# Reading a minibinder's interface, swap by swap

The surface this binder covers is a stretch of β-strands, flanked by loops and a short helix, where aromatic side chains lie among charged and polar ones. It belongs to a DUF6795 domain-containing protein from Gammaproteobacteria.

Target sequence: MFGLFKTYDVHMCSEVKGVLTLDGSPLGGIVVNRYLKFAYKLEKEDQTITNQDGSFYLPEVKIQSKIPGDMFSQESTFQLITVNYSDKSYELWRSKFPGLVELSEYKKKLSCLNGDLSSEKVNFAFQNDTDENLEFSASSICRWENDFEVYQINDDTDYFKDL

Starting minibinder, 63 residues: QDPYAGLSPAERAKAEARQALDALRNGDPEDYAARTGEPIDNPDDLRFYIRELLDQYKYYKSQ

Structure prediction before any mutation:
């Protein structure tokens, strides 16, 4: 029964490429932290250090599992990328990644993770590539030129009424 | 024990959104963060998380 020992790839986060600045000036030598948590159970952490031009890179993170997540639990990964600078934490990326396979929508955003520490954190939507009626969301101090719809969520928004 | 045992990914996302909304309305996002292990310790981050779970509900239903 060779199929009983099959392992599956679980994609947790795409590769990250970005530039870190403060008031437009590159920030070199800064630690960029990534925290990943799949299905409330499996945690991964890694980090990198910005180059003198402010650039940084983190590789794709995949794990091996004998059963790809719990079929009866949430199959998603919480993704958080932060920088600590002058005793303050800055969120370059906060999002919940759905499923087990890399999505081009997330890969595109994470391949251009350009953050200025003077910028405010915003909530934004980006489009599902195959279904225009679906969106993904993230929270970030970063900015994108395209597919970047900033929004606000109020306490009494009708968005929550169907719960 | 997993209170969502037996749910599909879509139904789990919706059920988790309901639980997070209850935590927001009862004014205890820090307790929610401790129970879930998520760094969601203030009302604004919790509102965003609920939005994400609803987006995931729609996504999983479309699969």
């Amino acid at each position: 029964m060779f199929g009983l020992f099959k392992t599956y790839d679980v994609h947790m986060c795409s590769e990250v490429k970005g530039v870190l600045t403060l008031d437009g000036s590159p920030l070199g030598g800064i630690v960029v932290n990534r925290y990943l948590k799949f299905a409330y159970k499996l945690e991964k952490e890694d980090q990198t250090i910005t180059n003198q031009d402010g650039s940084f890179y983190l590789p794709e993170v995949k794990i091996q599992s004998k059963i790809p997540g719990d079929m009866f639990s949430q199959e998603s990964t919480f993704q958080l990328i932060t920088v600590n600078y002058s005793d303050k934490s800055y969120e370059l990326w906060r999002s919940k990644f759905p499923g087990l396979v890399e999505l081009s929508e997330y890969k595109k955003k994470l391949s251009c993770l350009n953050g200025d520490l003077s910028s405010e954190k915003v909530n934004f939507a980006f489009q599902n590539d195959t279904d225009e009626n679906l969106e993904f969301s993230a929270s970030s101090i970063c900015r994108w030129e395209n597919d970047f719809e900033v929004y606000q969520i109020n306490d009494d928004t009708d968005y929550f009424k169907d719960l | 024990q997993d209170p969502y045992a037996g749910l599909s990914p879509a139904e789990r996302a919706k059920a988790e959104a309901r639980q997070a909304l209850d935590a927001l309305r009862n004014g205890d996002p820090e307790d929610y963060a401790a129970r879930t292990g998520e760094p969601i310790d203030n009302p604004d981050d919790l509102r965003f998380y609920i939005r994400e779970l609803l987006d995931q509900y729609k996504y999983y239903k479309s699969q």

Every structure and every effect on binding here is computed, not measured. Each trial alters the current lead, the best design so far, and is compared with it. Swapped residues are always the binder's, and the partners they touch are the target's.

## Trial 1: Glu52Gln

Glu52, in helix 3, hydrogen-bonds to Ser95 and the Lys96 backbone. Is Glu52Gln expected to increase affinity?

Result: No; essentially no change is expected, and the starting design stays. Gln52 bonds to Ser137 instead, apparently an even trade of polar partners.

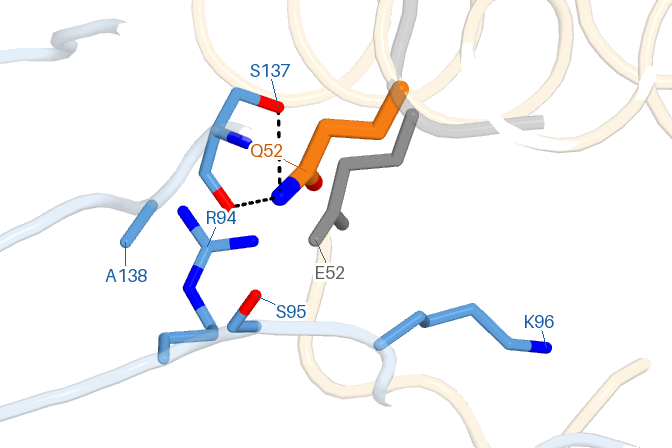
Glu52Gln near target Ser95, Lys96 and Ser137, with the old side chain gray, the new one orange and target residues blue. Throughout, dashed lines are the polar contacts of just the one model drawn; the description keeps to bonds found in a majority of the models.

## Trial 2: Glu16Arg/Glu38Asn

Glu16, in helix 1, grazes Gln74, while loop residue Glu38 forms a salt bridge with Lys96. How does Glu16Arg/Glu38Asn change affinity?

Result: It probably lowers it sharply, and no reliable complex emerges. Removing one acid and reversing another may be unwelcome near Lys96, though neither swap is tested alone.

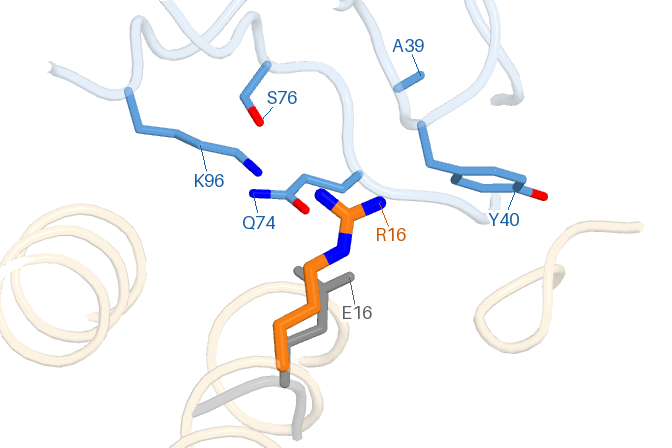
Glu16Arg, overlaid on the earlier pose, near target Tyr40, Gln74 and Lys96.

## Trial 3: Asp45Pro/Arg51Glu

In helix 3, Asp45 pairs with Arg94 and Lys121, and Arg51 pairs with Glu135 while lying against Tyr151, Ile153 and Tyr159. With Asp45Pro/Arg51Glu, does the binder hold on any differently?

Result: Yes, it is predicted to lose hold badly, with no dependable placement. Both sets of salt bridges become impossible, Glu51 would face another acid, and proline may disturb the helix.

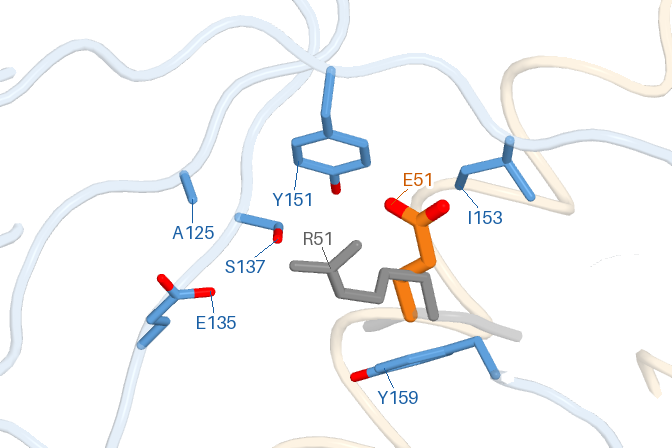
Arg51Glu, overlaid on the earlier pose, near target Glu135, Tyr151 and Tyr159.

## Trial 4: Leu21Val/Phe48Leu

Leu21, in helix 1, rests on Phe160 and Leu163. Phe48, in helix 3, covers Arg94, Asn123 and Ser137 through Ser139. Does Leu21Val/Phe48Leu hurt or help?

Result: It hurts predicted binding. Val21 shifts to Tyr159 and Phe160, Leu48 no longer reaches Asn123 or Ser137, and hydrogen bonds to Ser95 and Lys96 disappear elsewhere. Shrinking both side chains together may loosen the fit.

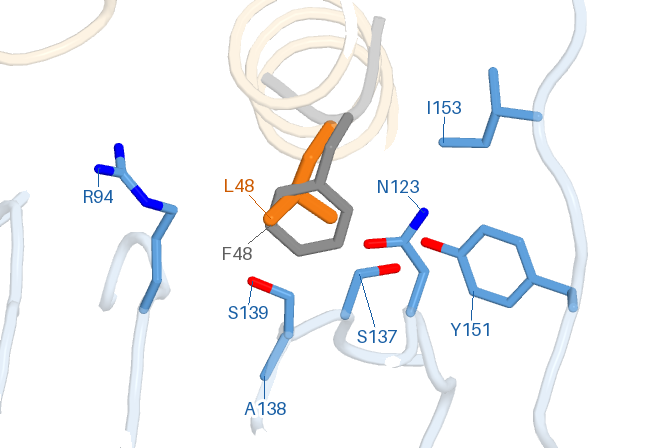
Phe48Leu near target Arg94, Asn123 and Ser139.

## Trial 5: Ile40Leu/Gln56Met

Loop residue Ile40 skims Arg94. Gln56, in helix 3, lies on Lys96 and Pro98 and bonds to the Lys96 backbone. How would you rate Ile40Leu/Gln56Met?

Result: Beneficial, most likely, and it becomes the current lead. Leu40 remains peripheral, and Met56 keeps the packing on Lys96 without the hydrogen bond. Methionine may suit lysine's hydrocarbon stem, but the contacts do not clearly explain the gain.

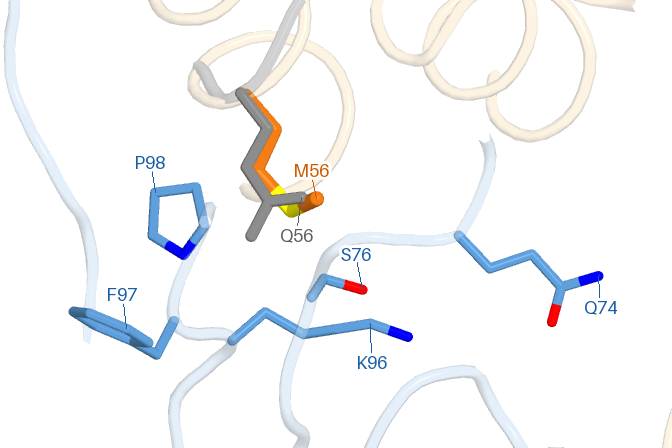
Gln56Met near target Ser76, Lys96 and Pro98.

## Trial 6: Arg25Asn/Leu54Phe/Tyr60Ser

Arg25, in helix 1, brushes Phe160. In helix 3, Leu54 nestles against Tyr159, Phe160 and Leu163, and Tyr60 rests on Pro98 and bonds to the Glu75 backbone. Is Arg25Asn/Leu54Phe/Tyr60Ser expected to increase affinity?

Result: No; a large decrease is expected, without a trustworthy pose. Phenylalanine may crowd the hydrophobic patch, and serine probably cannot span tyrosine's contacts.

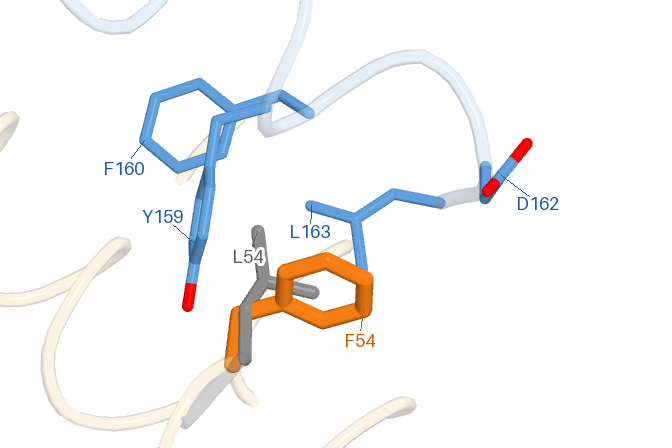
Leu54Phe near target Tyr159, Phe160 and Leu163.

## Trial 7: Phe48Leu/Glu52Gln/Asp55Glu

Along helix 3, Phe48 covers Asn123 and Ser137 through Ser139, and Glu52 lies on Ser95 and Lys96. Asp55 bonds to Ser137 and Tyr159, close to the like-charged Glu135. How does Phe48Leu/Glu52Gln/Asp55Glu change affinity?

Result: It probably raises it, and all three swaps carry forward. Leu48 meets Arg94, Gln52 and Glu55 both bond to the Ser137 backbone, and Glu55 also packs against Phe136. Longer reach to this strand is a plausible reason, though the credit cannot be divided. Leu48 also appeared in a setback, so context seems to matter.

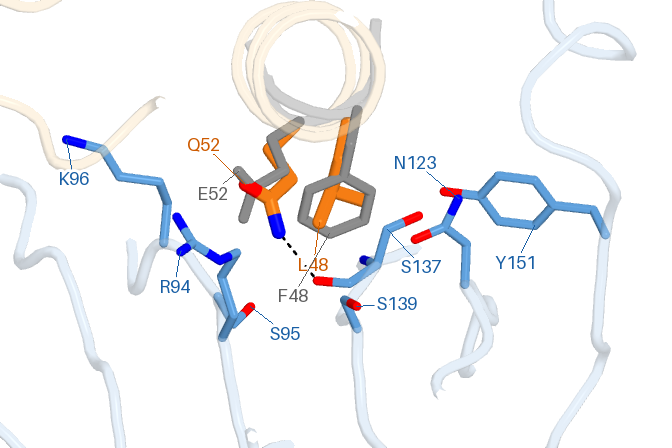
Phe48Leu and Glu52Gln near target Arg94, Lys96 and Ser137.

## Trial 8: Asp2Met/Asp44Met/Tyr49Ser

Loop residue Asp2 has no lasting partner. In helix 3, Asp44 touches Ile153, and Tyr49 bonds to Tyr40 and leans on Lys96. With Asp2Met/Asp44Met/Tyr49Ser, does the binder hold on any differently?

Result: Not really; the predicted hold is about the same, so the current lead stands. Met2 stays free, Met44 keeps Ile153, and Ser49 hardly reaches Lys96. New packing elsewhere, on Gln74 and Leu80, may offset the lost tyrosine.

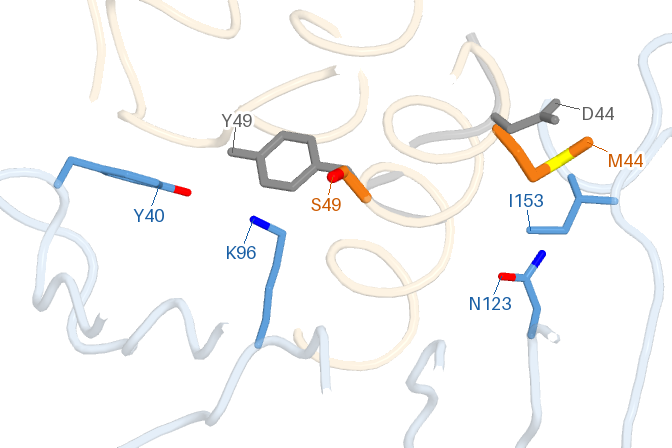
Tyr49Ser and Asp44Met near target Tyr40, Lys96 and Ile153.

## Trial 9: Glu16Asp/Glu55Ile

Glu16 packs against and bonds to Tyr40. Glu55 lies along Glu135 through Ser137, bonding to that serine's side chain and backbone. Does Glu16Asp/Glu55Ile hurt or help?

Result: It hurts, by prediction. Asp16 keeps the bond but loses the packing, while Ile55 keeps the packing but loses its bonds. Leaving Ser137 without this polar partner may outweigh the relief from repulsion by Glu135.

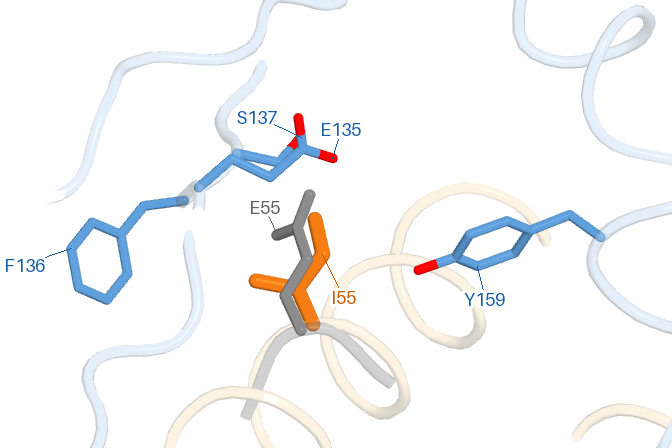
Glu55Ile near target Glu135, Phe136 and Ser137.

## Trial 10: Glu16Phe/Glu55Asn

Again Glu16 starts on Tyr40, and Glu55 on the Ser137 strand. How would you rate Glu16Phe/Glu55Asn?

Result: Harmful, most likely. Phe16 leaves Tyr40 for Ser73 and Gln74. Asn55 keeps the bonds to Ser137 and adds one to Tyr159, but no longer packs on the serine. Position 55 may need length as well as polarity, although Phe16 could be responsible.

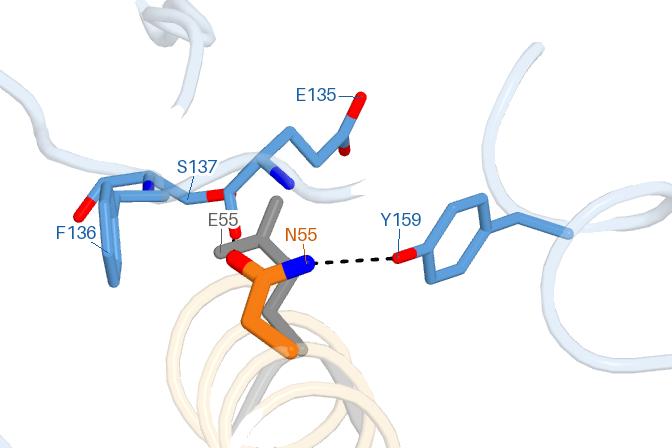
Glu55Asn near target Glu135, Ser137 and Tyr159.

## Trial 11: Thr36Ser

Thr36, in helix 2, makes only glancing contact with Lys37 and Tyr40. Is Thr36Ser expected to increase affinity?

Result: Yes, an increase is expected, giving a new current lead. Ser36 itself just grazes Tyr40, but the binder's Glu38 now packs on Lys96. Dropping a methyl group may let the adjoining loop settle.

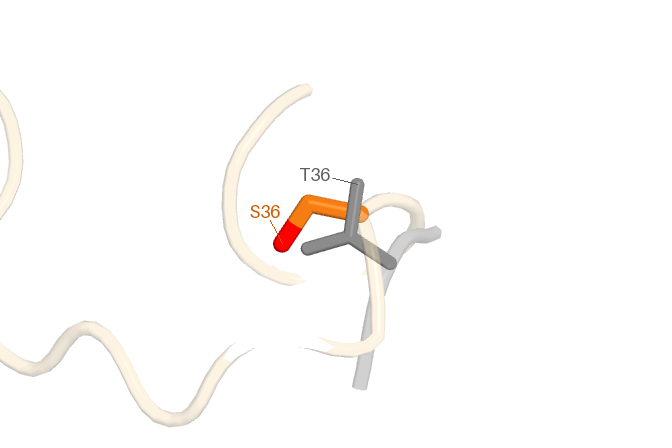
Thr36Ser, with no target residue close enough to be drawn.

## Trial 12: Tyr49Leu/Met56Asp

Tyr49 bonds to Tyr40 and leans on Lys96, while Met56 lies against Ser76 and Lys96. How does Tyr49Leu/Met56Asp change affinity?

Result: It probably lowers it greatly. Asp56 gains a salt bridge to Lys96, yet Leu49 scarcely meets that lysine, and the binder's Glu38 stops packing on it. Since Tyr49 was replaced without net cost in trial 8, suspicion falls on Asp56: charge may be a poor substitute for packing here.

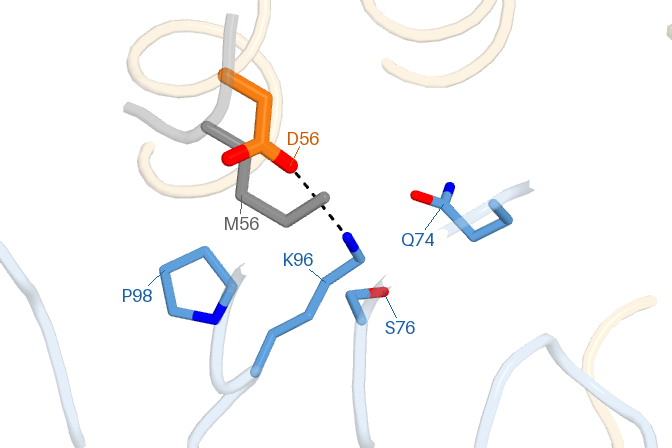
Met56Asp near target Ser76, Lys96 and Pro98.

## Trial 13: Gln19Glu/Leu21Glu

In helix 1, Gln19 has no regular partner, and Leu21 rests on Phe160 and Leu163. With Gln19Glu/Leu21Glu, does the binder hold on any differently?

Result: Yes, it is predicted to hold on better, and becomes the current lead. Glu19 stays free, Glu21 packs on Tyr159 and Phe160, and the binder's Ala17 and Arg18 join it on Phe160. Val21 reached the same rings in a weaker design, so those contacts alone do not explain the gain.

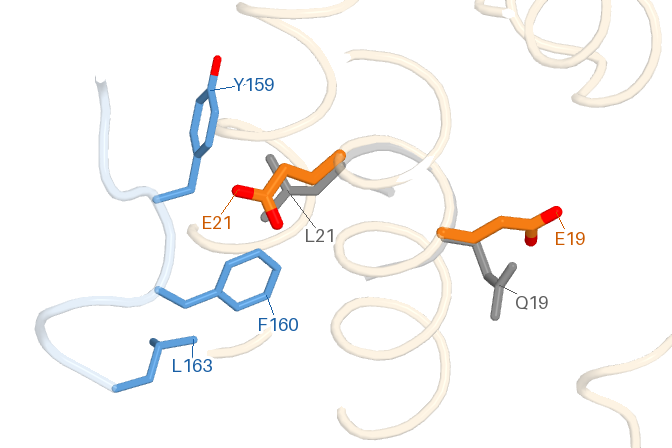
Leu21Glu and Gln19Glu near target Tyr159, Phe160 and Leu163.

## Trial 14: Glu55Ile/Lys58Phe

Glu55 bonds to Ser137, and Lys58, a helical turn later, touches Leu163. Does Glu55Ile/Lys58Phe hurt or help?

Result: It is predicted to hurt severely, leaving no credible bound arrangement. Isoleucine cannot supply the serine bonds, and a bulky ring at 58 may compound the loss.

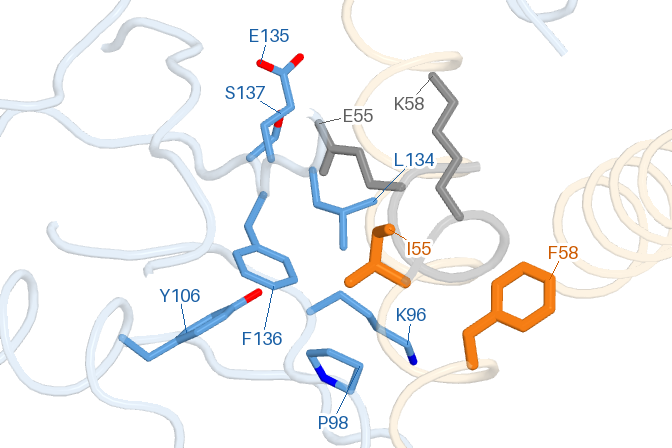
Glu55Ile and Lys58Phe, overlaid on the earlier pose, near target Glu135, Phe136 and Ser137.

## Trial 15: Glu38Asp/Pro39Leu/Glu55Asn

Glu38 pairs with Lys96 and packs on it, Tyr40 and Phe78. Its loop neighbor Pro39 rests on Phe78, its backbone bonded to Arg94, and Glu55 grips Ser137. How would you rate Glu38Asp/Pro39Leu/Glu55Asn?

Result: Harmful, most likely. Asp38 keeps the salt bridge but packs only on Phe78, Leu39 adds Tyr35, and Asn55 again bonds to Ser137 without packing on it. The shorter side chains may fit less snugly, but Leu39 could also contribute.

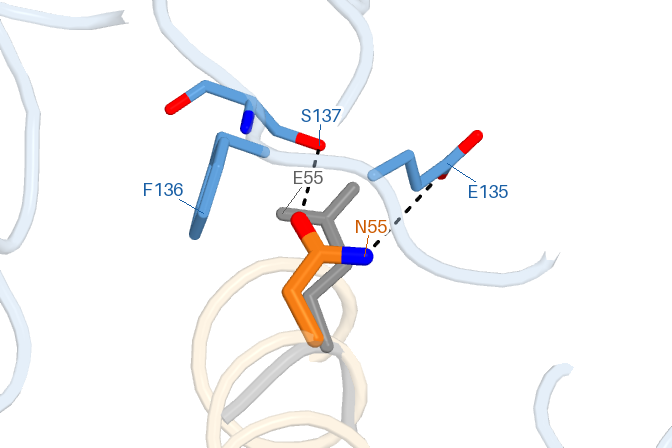
Glu55Asn near target Glu135, Phe136 and Ser137.

## Trial 16: Pro39Leu

Pro39 sits on Phe78 with a backbone bond to Arg94. Is Pro39Leu alone expected to increase affinity?

Result: No; a decrease is expected. Leu39 keeps both contacts and adds Tyr35, but the binder's Glu38 loses its packing on Lys96. Proline's rigidity may matter more than extra contact, and this swap could account for the previous setback.

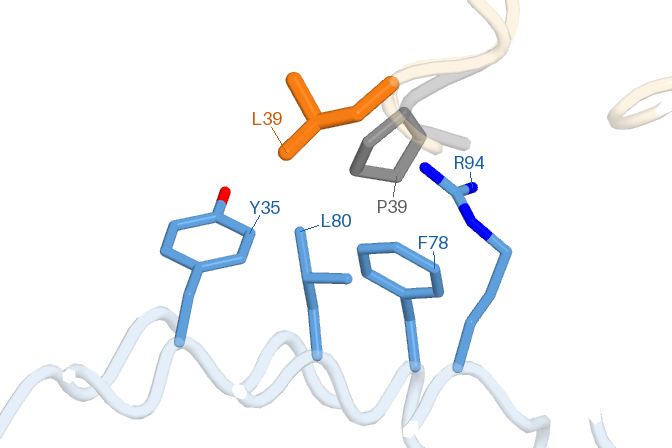
Pro39Leu near target Tyr35, Phe78 and Arg94.

## The best design and what the target wants

The overall best comes from trial 13 and carries Gln19Glu/Leu21Glu/Thr36Ser/Ile40Leu/Phe48Leu/Glu52Gln/Asp55Glu/Gln56Met. Its interface is confidently modelled, and its predicted binding is far better than the starting design's.

Final sequence: QDPYAGLSPAERAKAEAREAEDALRNGDPEDYAARSGEPLDNPDDLRLYIRQLLEMYKYYKSQ

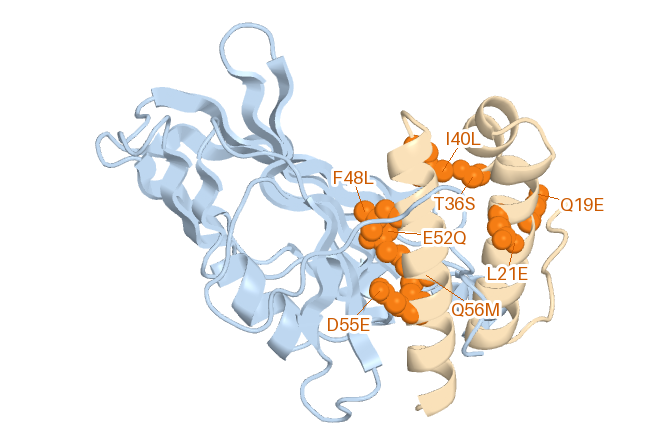
The whole final complex, target pale blue and binder pale orange, with side chains changed from the start as orange spheres.

Helix 3 carries most of the interface. The predictions favor long polar side chains, Gln52 and Glu55, against the target's Ser137, and complementary charges, Asp45 and Arg51, facing its Arg94 and Glu135. They favor leucine at 48 in this setting, Leu54 on the target's Tyr159, Phe160 and Leu163, and Met56 and Tyr60 around its Pro98. On the flanks, they favor Glu21 against the target's aromatic rings, a small Ser36, and Glu38 with a rigid Pro39 by its Lys96 and Phe78.

They disfavor leucine at 39 and, on evidence from combined swaps only, shorter or nonpolar residues at 55, aspartate at 56, phenylalanine at 54 or 58, and losing the charge pairs. In these models, an added contact is no guarantee of gain when the neighboring packing suffers.